# Reshaping a minibinder for an SMI1/KNR4 family protein

The target was an SMI1/KNR4 family protein from Burkholderiales.

Target sequence: MRARPILEHCAVPSEREVHTLEEAAGCSLPSDMRAWLAIVGFCNVDDDLSFRPEWFRRIDQGQLKGALLFAQDTLGNFYGHVPADGSIVFFSRAEPAFAVLASSFRDFLECLESRQFKVMEWVESLTLAPYDWQAD

Starting minibinder: SSREELLAMSEEAFRDFYARLNANLKREYRRFIREGGSRRRRREVRALLREIFALYDHGLRNPGERREAVREIIRKGEEFLRVARA

Predicted starting complex, target first:
């Protein structure tokens, strides 16, 4: 049996699609994220992490208000970019809880690659902080 | 205002229900992945989990539909367990 490709259903967005997405989100994409989308596109990573246009919206309440969500995993957790410092966060709306994953989108991708794209194993290893809905 | 509005499940109760269920789903999904389920079973399990999340999001936005969302979430959670443990 052949090994499953790590990246599936890749769709590179057009310039118009990126503009539409930025207008809907109310912010510009980080340059490293825009570069990655131009090469790889929206895709599923290891069948557990989904990069899709519909995730691109900003957190509207609490401690991470304003962060740009860009991906979701199988358990409904979100992954976001914090504009103030460029960091990448894990956000579990259901617990609720969060953790910092990386210092930039580029660093996030490098960490993910070094972990063989096993995002669920990476997240399982994190120490999560409780999410404060009232901090904004 | 209607009797149904007065009987609507509170947001706090709905979030508490889902947090407890989500803990169980996470534990069972981790076990399923460690056991190396087939590509077909993994796809089916993941589809069920995505449907459960969508129902939760819907209930957060629609107070009058929370009880129905709970029933649907429980039903899909049971189906998830059946497929994950098969």
């Amino acid at each position: 049996m052949r090994a499953r490709p790590i990246l599936e259903h890749c769709a590179v967005p057009s310039e118009r699609e990126v503009h539409t997405l930025e207008e809907a989100a109310g912010c510009s994409l980080p340059s490293d994220m825009r570069a990655w989308l131009a090469i790889v596109g929206f895709c599923n990573v290891d069948d557990d992490l989904s990069f899709r246009p519909e995730w691109f919206r900003r957190i509207d309440q609490g401690q991470l208000k304003g962060a740009l969500l860009f991906a979701q995993d199988t358990l409904g957790n979100f992954y976001g970019h914090v504009p103030a410092d460029g960091s990448i966060v894990f956000f579990s709306r259901a617990e609720p809880a969060f953790a910092v994953l990386a210092s930039s989108f580029r660093d996030f991708l490098e960490c993910l690659e070094s972990r063989q794209f096993k995002v669920m194993e990476w997240v399982e290893s994190l120490t999560l902080a409780p999410y404060d809905w009232q901090a904004d | 205002s209607s009797r149904e509005e007065l009987l609507a499940m509170s947001e706090e109760a709905f979030r508490d229900f889902y947090a407890r269920l989500n803990a169980n789903l996470k534990r069972e999904y981790r076990r399923f992945i460690r056991e190396g389920g087939s590509r077909r079973r993994r796809r089916e399990v993941r589809a069920l989990l995505r449907e459960i999340f969508a129902l939760y999001d819907h209930g957060l936005r629609n107070p009058g539909e929370r009880r129905e969302a709970v029933r649907e979430i429980i039903r899909k959670g049971e189906e998830f367990l059946r497929v994950a443990r098969a």

Every structure and binding outcome here was computed rather than measured.

## The binder's contacts around target T74 and L75

In the first trial, replacing K with Q at binder position 26 made predicted binding worse than in the starting design. K26, on the binder's second helix, had rested against target L75 and formed a salt bridge with target E95. Glutamine has no charge to sustain that bridge, a plausible cause, although the variant could not be placed reliably on the target. The starting design remained the current lead.

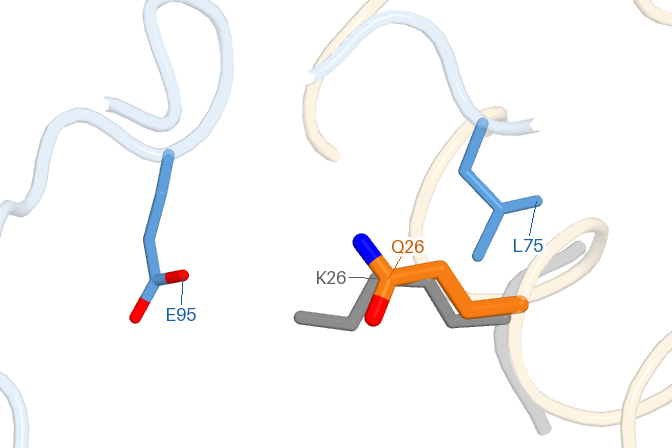
K to Q at position 26, with the old side chain in gray, the new one in orange, and target L75 and E95 in blue. The close-ups each come from a single predicted structure, whose polar contacts are dashed; some don't hold up in repeat predictions, and the text doesn't count them.

The prediction for L to F at position 49 was, in a word, worse. The leucine, on the binder's third helix, had sat against target T74. An aromatic ring may be too bulky there, but the modelled complex was too uncertain to show it.

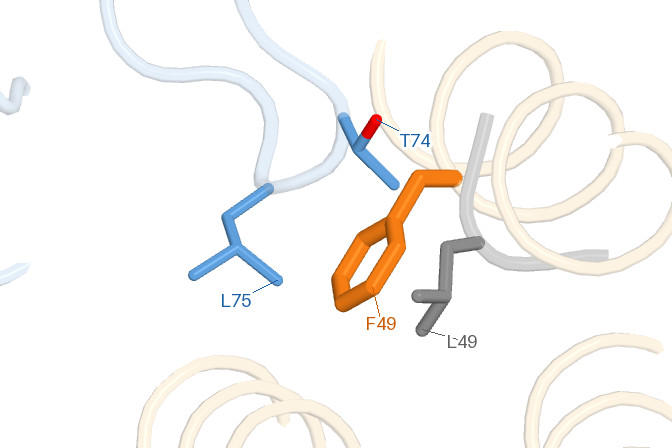
L to F at position 49, with target T74 and L75.

With R to K at position 46, also on the third helix, modelled binding was weaker than in the current lead. The arginine had formed salt bridges with target D47 and D48. Lysine kept the contacts with target D47 and T74 but lost the bridge to D48, and binder R39 stopped leaning on target R4. The shorter side chain apparently could not span the acidic pair, though that alone may not explain the drop.

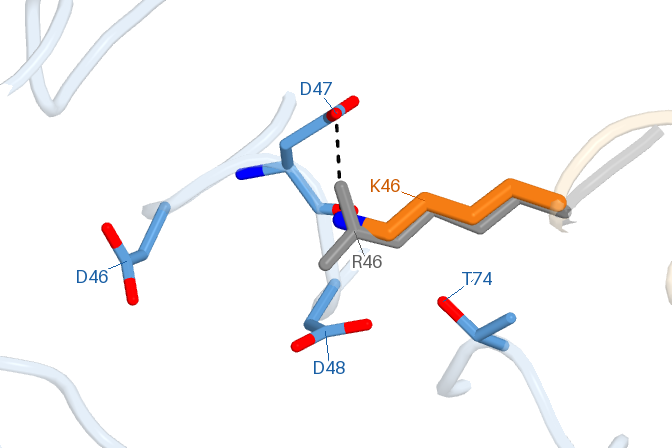
R to K at position 46, with target D46, D47, D48 and T74.

The next replacement, L to Q at position 49, greatly impaired predicted binding. No trustworthy arrangement of the complex emerged. Since both a polar amide and a larger ring fared worse than leucine, the spot beside target T74 seems to suit a medium-sized hydrophobic side chain.

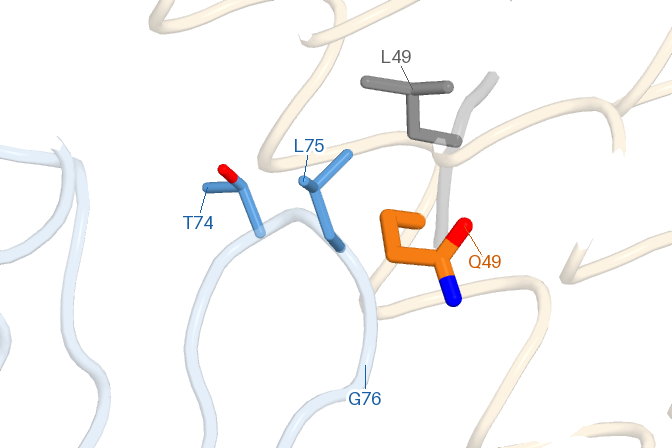
L to Q at position 49, with target T74, L75 and G76.

## Beside the target's A94 and D47 loops

For A to G at position 19, the interface was predicted to bind worse. Both residues only grazed target A94, so the contacts offer no explanation. Glycine's flexibility may have made the binder's second helix less stable.

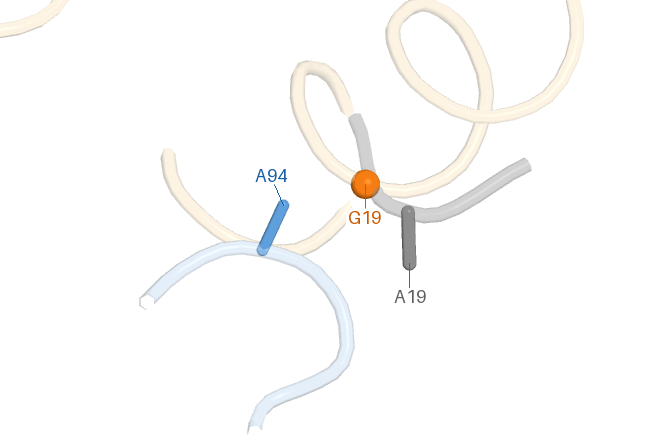
A to G at position 19, with target A94.

In terms of expected binding, R to Q at position 50 left the binder about on par with the current lead. This third-helix arginine had brushed target D47 and T74, and glutamine made similarly faint contact with target Q72, D73 and T74. Binder F53 traded target Q72 for L75, and binder R39 lost touch with target R4. The replacement was not kept.

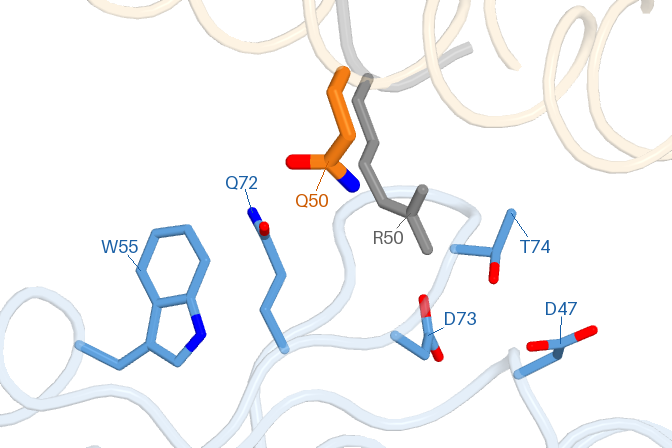
R to Q at position 50, with target D47, Q72, D73 and T74.

The computed verdict on N to H at position 22 was far better. The asparagine, on the second helix, had lain against target A94. Histidine preserved that contact and added a hydrogen bond to the backbone of target L75. Its ring offers both a flat surface and polar nitrogens, which may have fitted the space between these target loops more fully. This variant became the current lead.

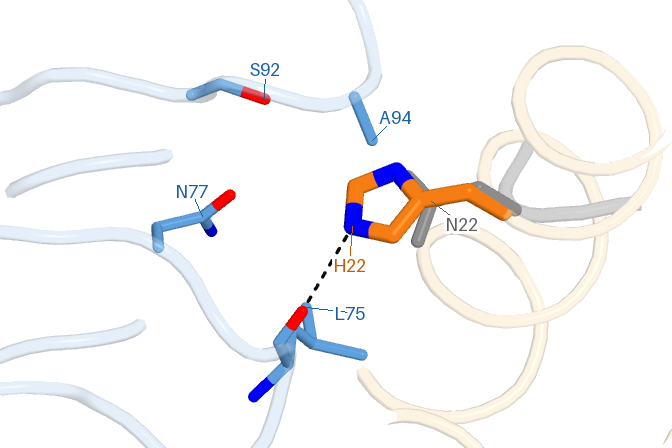
N to H at position 22, with target L75, N77, S92 and A94.

With R to Q at position 46, predicted binding was about as strong as in the new lead. Glutamine gave up the salt bridges to target D47 and D48 but stayed against T74 and hydrogen-bonded to the D47 backbone. Binder Y29 lost its hydrogen bond to target D48, while binder R50 gained bonds to target T74 and the D48 backbone. That compensation may explain why glutamine was tolerated when lysine, in the earlier design, was not. The binder kept R46.

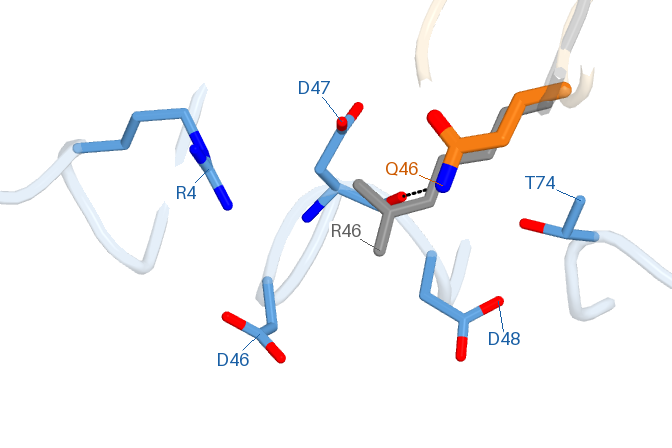
R to Q at position 46, with target D47, D48 and T74.

Changing K to L at position 26 sharply reduced modelled binding and left the binder's placement uncertain. Leucine could in principle cover target L75, but like glutamine it cannot form a salt bridge with target E95. Together, the replacements suggest that the lysine's positive charge mattered.

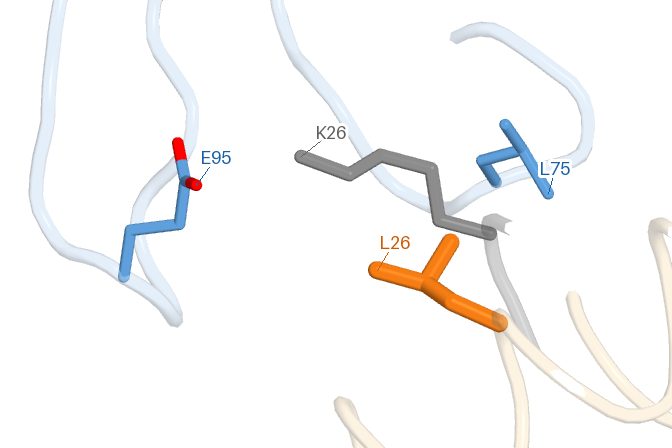
K to L at position 26, with target L75 and E95.

For R to N at position 15, the interface was expected to bind much as before. The second-helix arginine had skimmed target R93 and W133, whereas asparagine found no lasting partner. The salt bridge between binder D57 and target R93 also disappeared, suggesting that this edge contributed little. The current lead was unchanged.

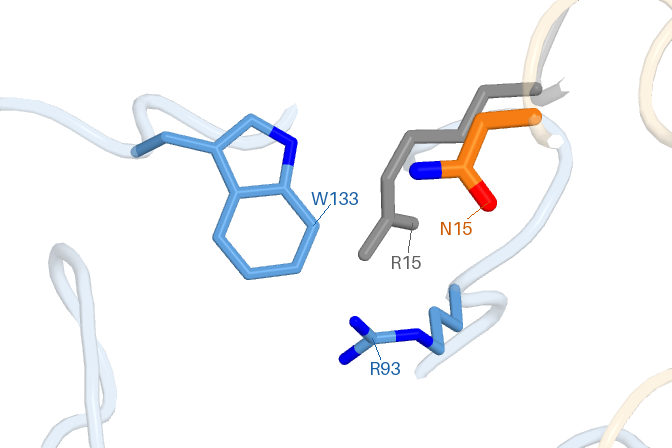
R to N at position 15, with target R93 and W133.

In predicted binding, A to L at position 19 made the binder far inferior to the current lead. Alanine had made only glancing contact with target A94 and E95, while leucine pressed against E95. A greasy side chain there may have crowded the carboxylate that paired with binder K26. Given the glycine result, alanine seems to offer a useful mix of small size and helix stability.

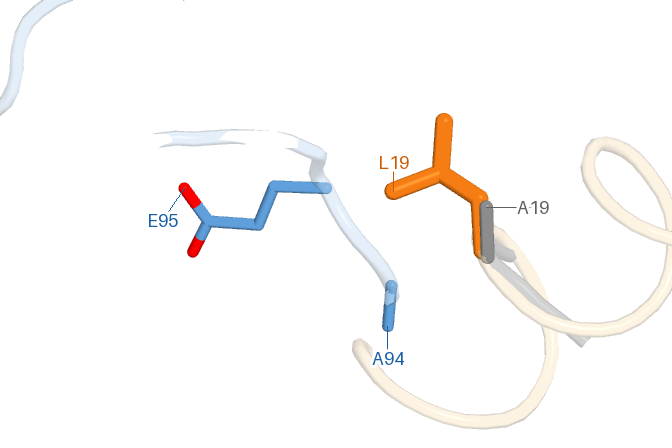
A to L at position 19, with target A94 and E95.

## Near target R4 and D48

The prediction for R to Y at position 39 came down to one word: worse. This third-helix arginine had sat near target R4, another positive charge, and tyrosine replaced that pairing with packing and a hydrogen bond. However, target D48 lost both its hydrogen bond with binder Y29 and its salt bridge with binder R46. Those losses may have outweighed the local gain, as binder R50 made no compensating bonds this time.

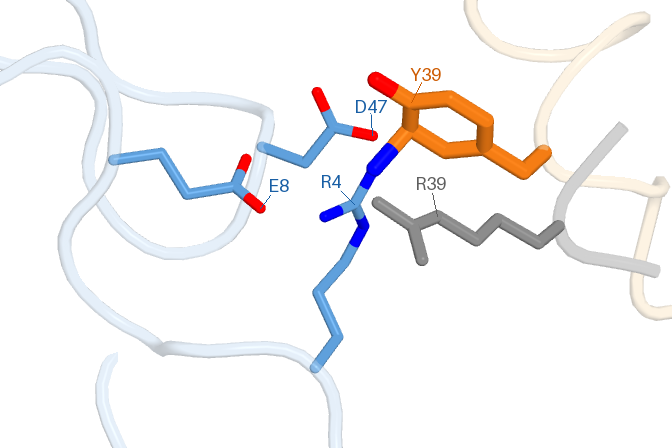
R to Y at position 39, with target R4, E8 and D47.

With Y to N at position 29, computed binding was far weaker than in the current lead. From the second helix, the tyrosine had laid its ring against target T74, L75 and M120 while hydrogen-bonding to target D48. Asparagine is probably too short and polar to do both jobs, though the variant gave no dependable structure to check.

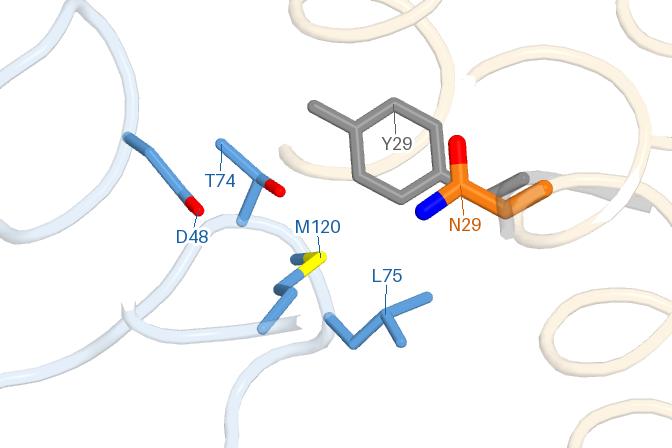
Y to N at position 29, with target D48, T74, L75 and M120.

## From the target's M120 helix to its L75 loop

Replacing I with V at position 33 hardly moved predicted binding. The isoleucine, farther along the second helix, had only just reached target M120, and the shorter valine made no consistent contact. There was apparently little to lose, and isoleucine stayed.

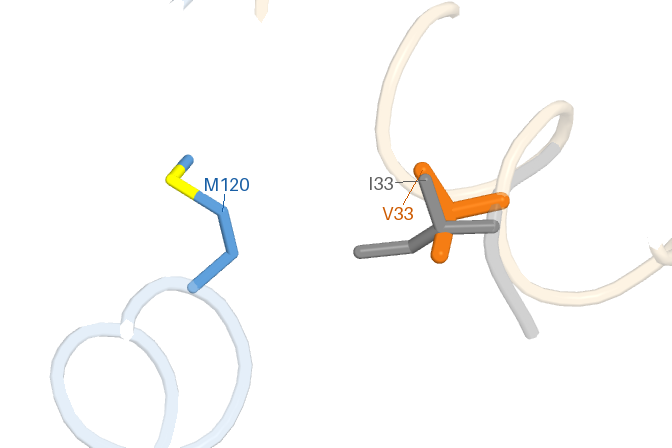
I to V at position 33, with target M120.

For R to F at position 30, the modelled interface bound far better. The second-helix arginine had rested only on target E124, whereas phenylalanine also reached target L75 and M120. Covering that hydrophobic patch beside binder Y29 probably drove the gain.

Other contacts shifted too. Binder R50 hydrogen-bonded to target T74, binder Y56 met target A94, and binder H22 exchanged its hydrogen bond to the target L75 backbone for packing against that residue. This variant, carrying both H22 and F30, became the current lead.

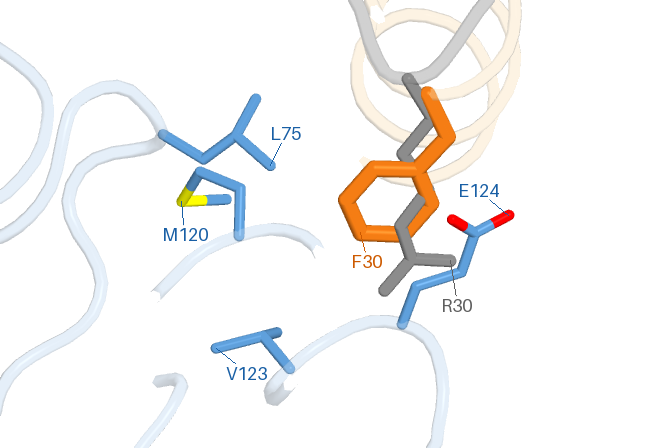
R to F at position 30, with target L75, M120, V123 and E124.

As for expected binding, H to Y at position 22 put the binder roughly level with the current lead. Tyrosine kept the packing against target L75 and A94 and added a hydrogen bond to target N77, while binder I33 lost contact with target M120. Either ring seemed to serve, so filling this space may matter more than any particular hydrogen bond. Histidine was retained.

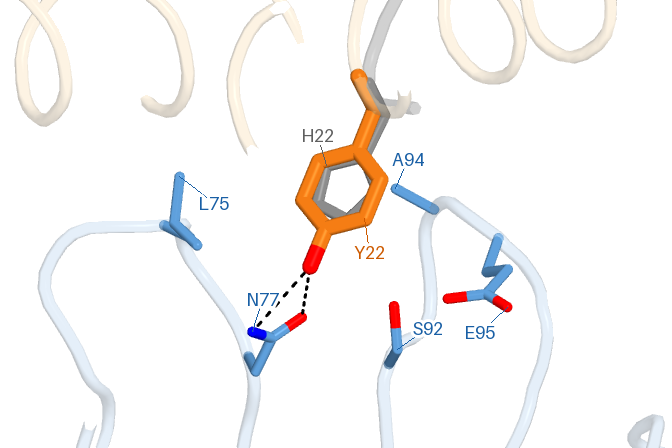
H to Y at position 22, with target L75, N77 and A94.

## The whole interface

The best design combined N to H at position 22 with R to F at position 30. It was predicted to bind far better than the starting design, with a confidently modelled interface.

Final sequence: SSREELLAMSEEAFRDFYARLHANLKREYFRFIREGGSRRRRREVRALLREIFALYDHGLRNPGERREAVREIIRKGEEFLRVARA

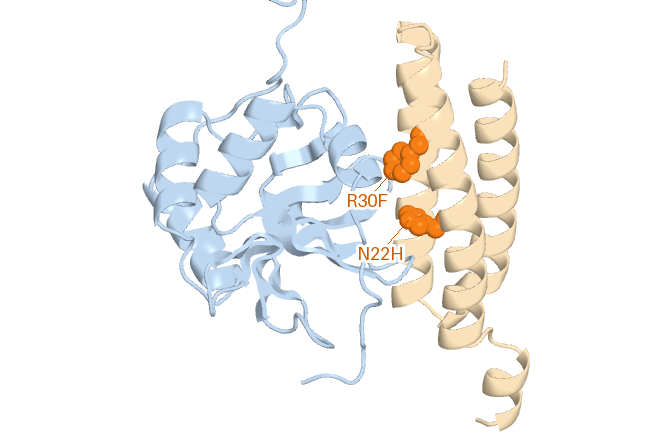
The final complex, with the target in pale blue, the binder in pale orange, and the replaced binder side chains, H22 and F30, as orange spheres.

The predictions favor a binder that surrounds target L75 with rings from its second helix. That means histidine or tyrosine at position 22, tyrosine at 29 reaching target D48, and phenylalanine at 30 extending onto target M120 and E124. They also favor lysine at 26 to pair with target E95, and a small alanine at 19.

On the binder's third helix, they favor leucine at 49 against target T74 and arginine at 46 beside target D47 and D48, with glutamine tolerated at 46. Binder F53 lay against target Q72, G76, F78 and R93, but its importance was never tested. Binder positions 15, 33 and 50 accepted the replacements tried.

The predictions argue against uncharged replacements at binder position 26, a small polar residue at 29, glycine or bulk at 19, and a polar or aromatic side chain at 49. They also disfavor lysine at 46 and tyrosine at 39, both of which looked reasonable locally but cost contacts with target D48.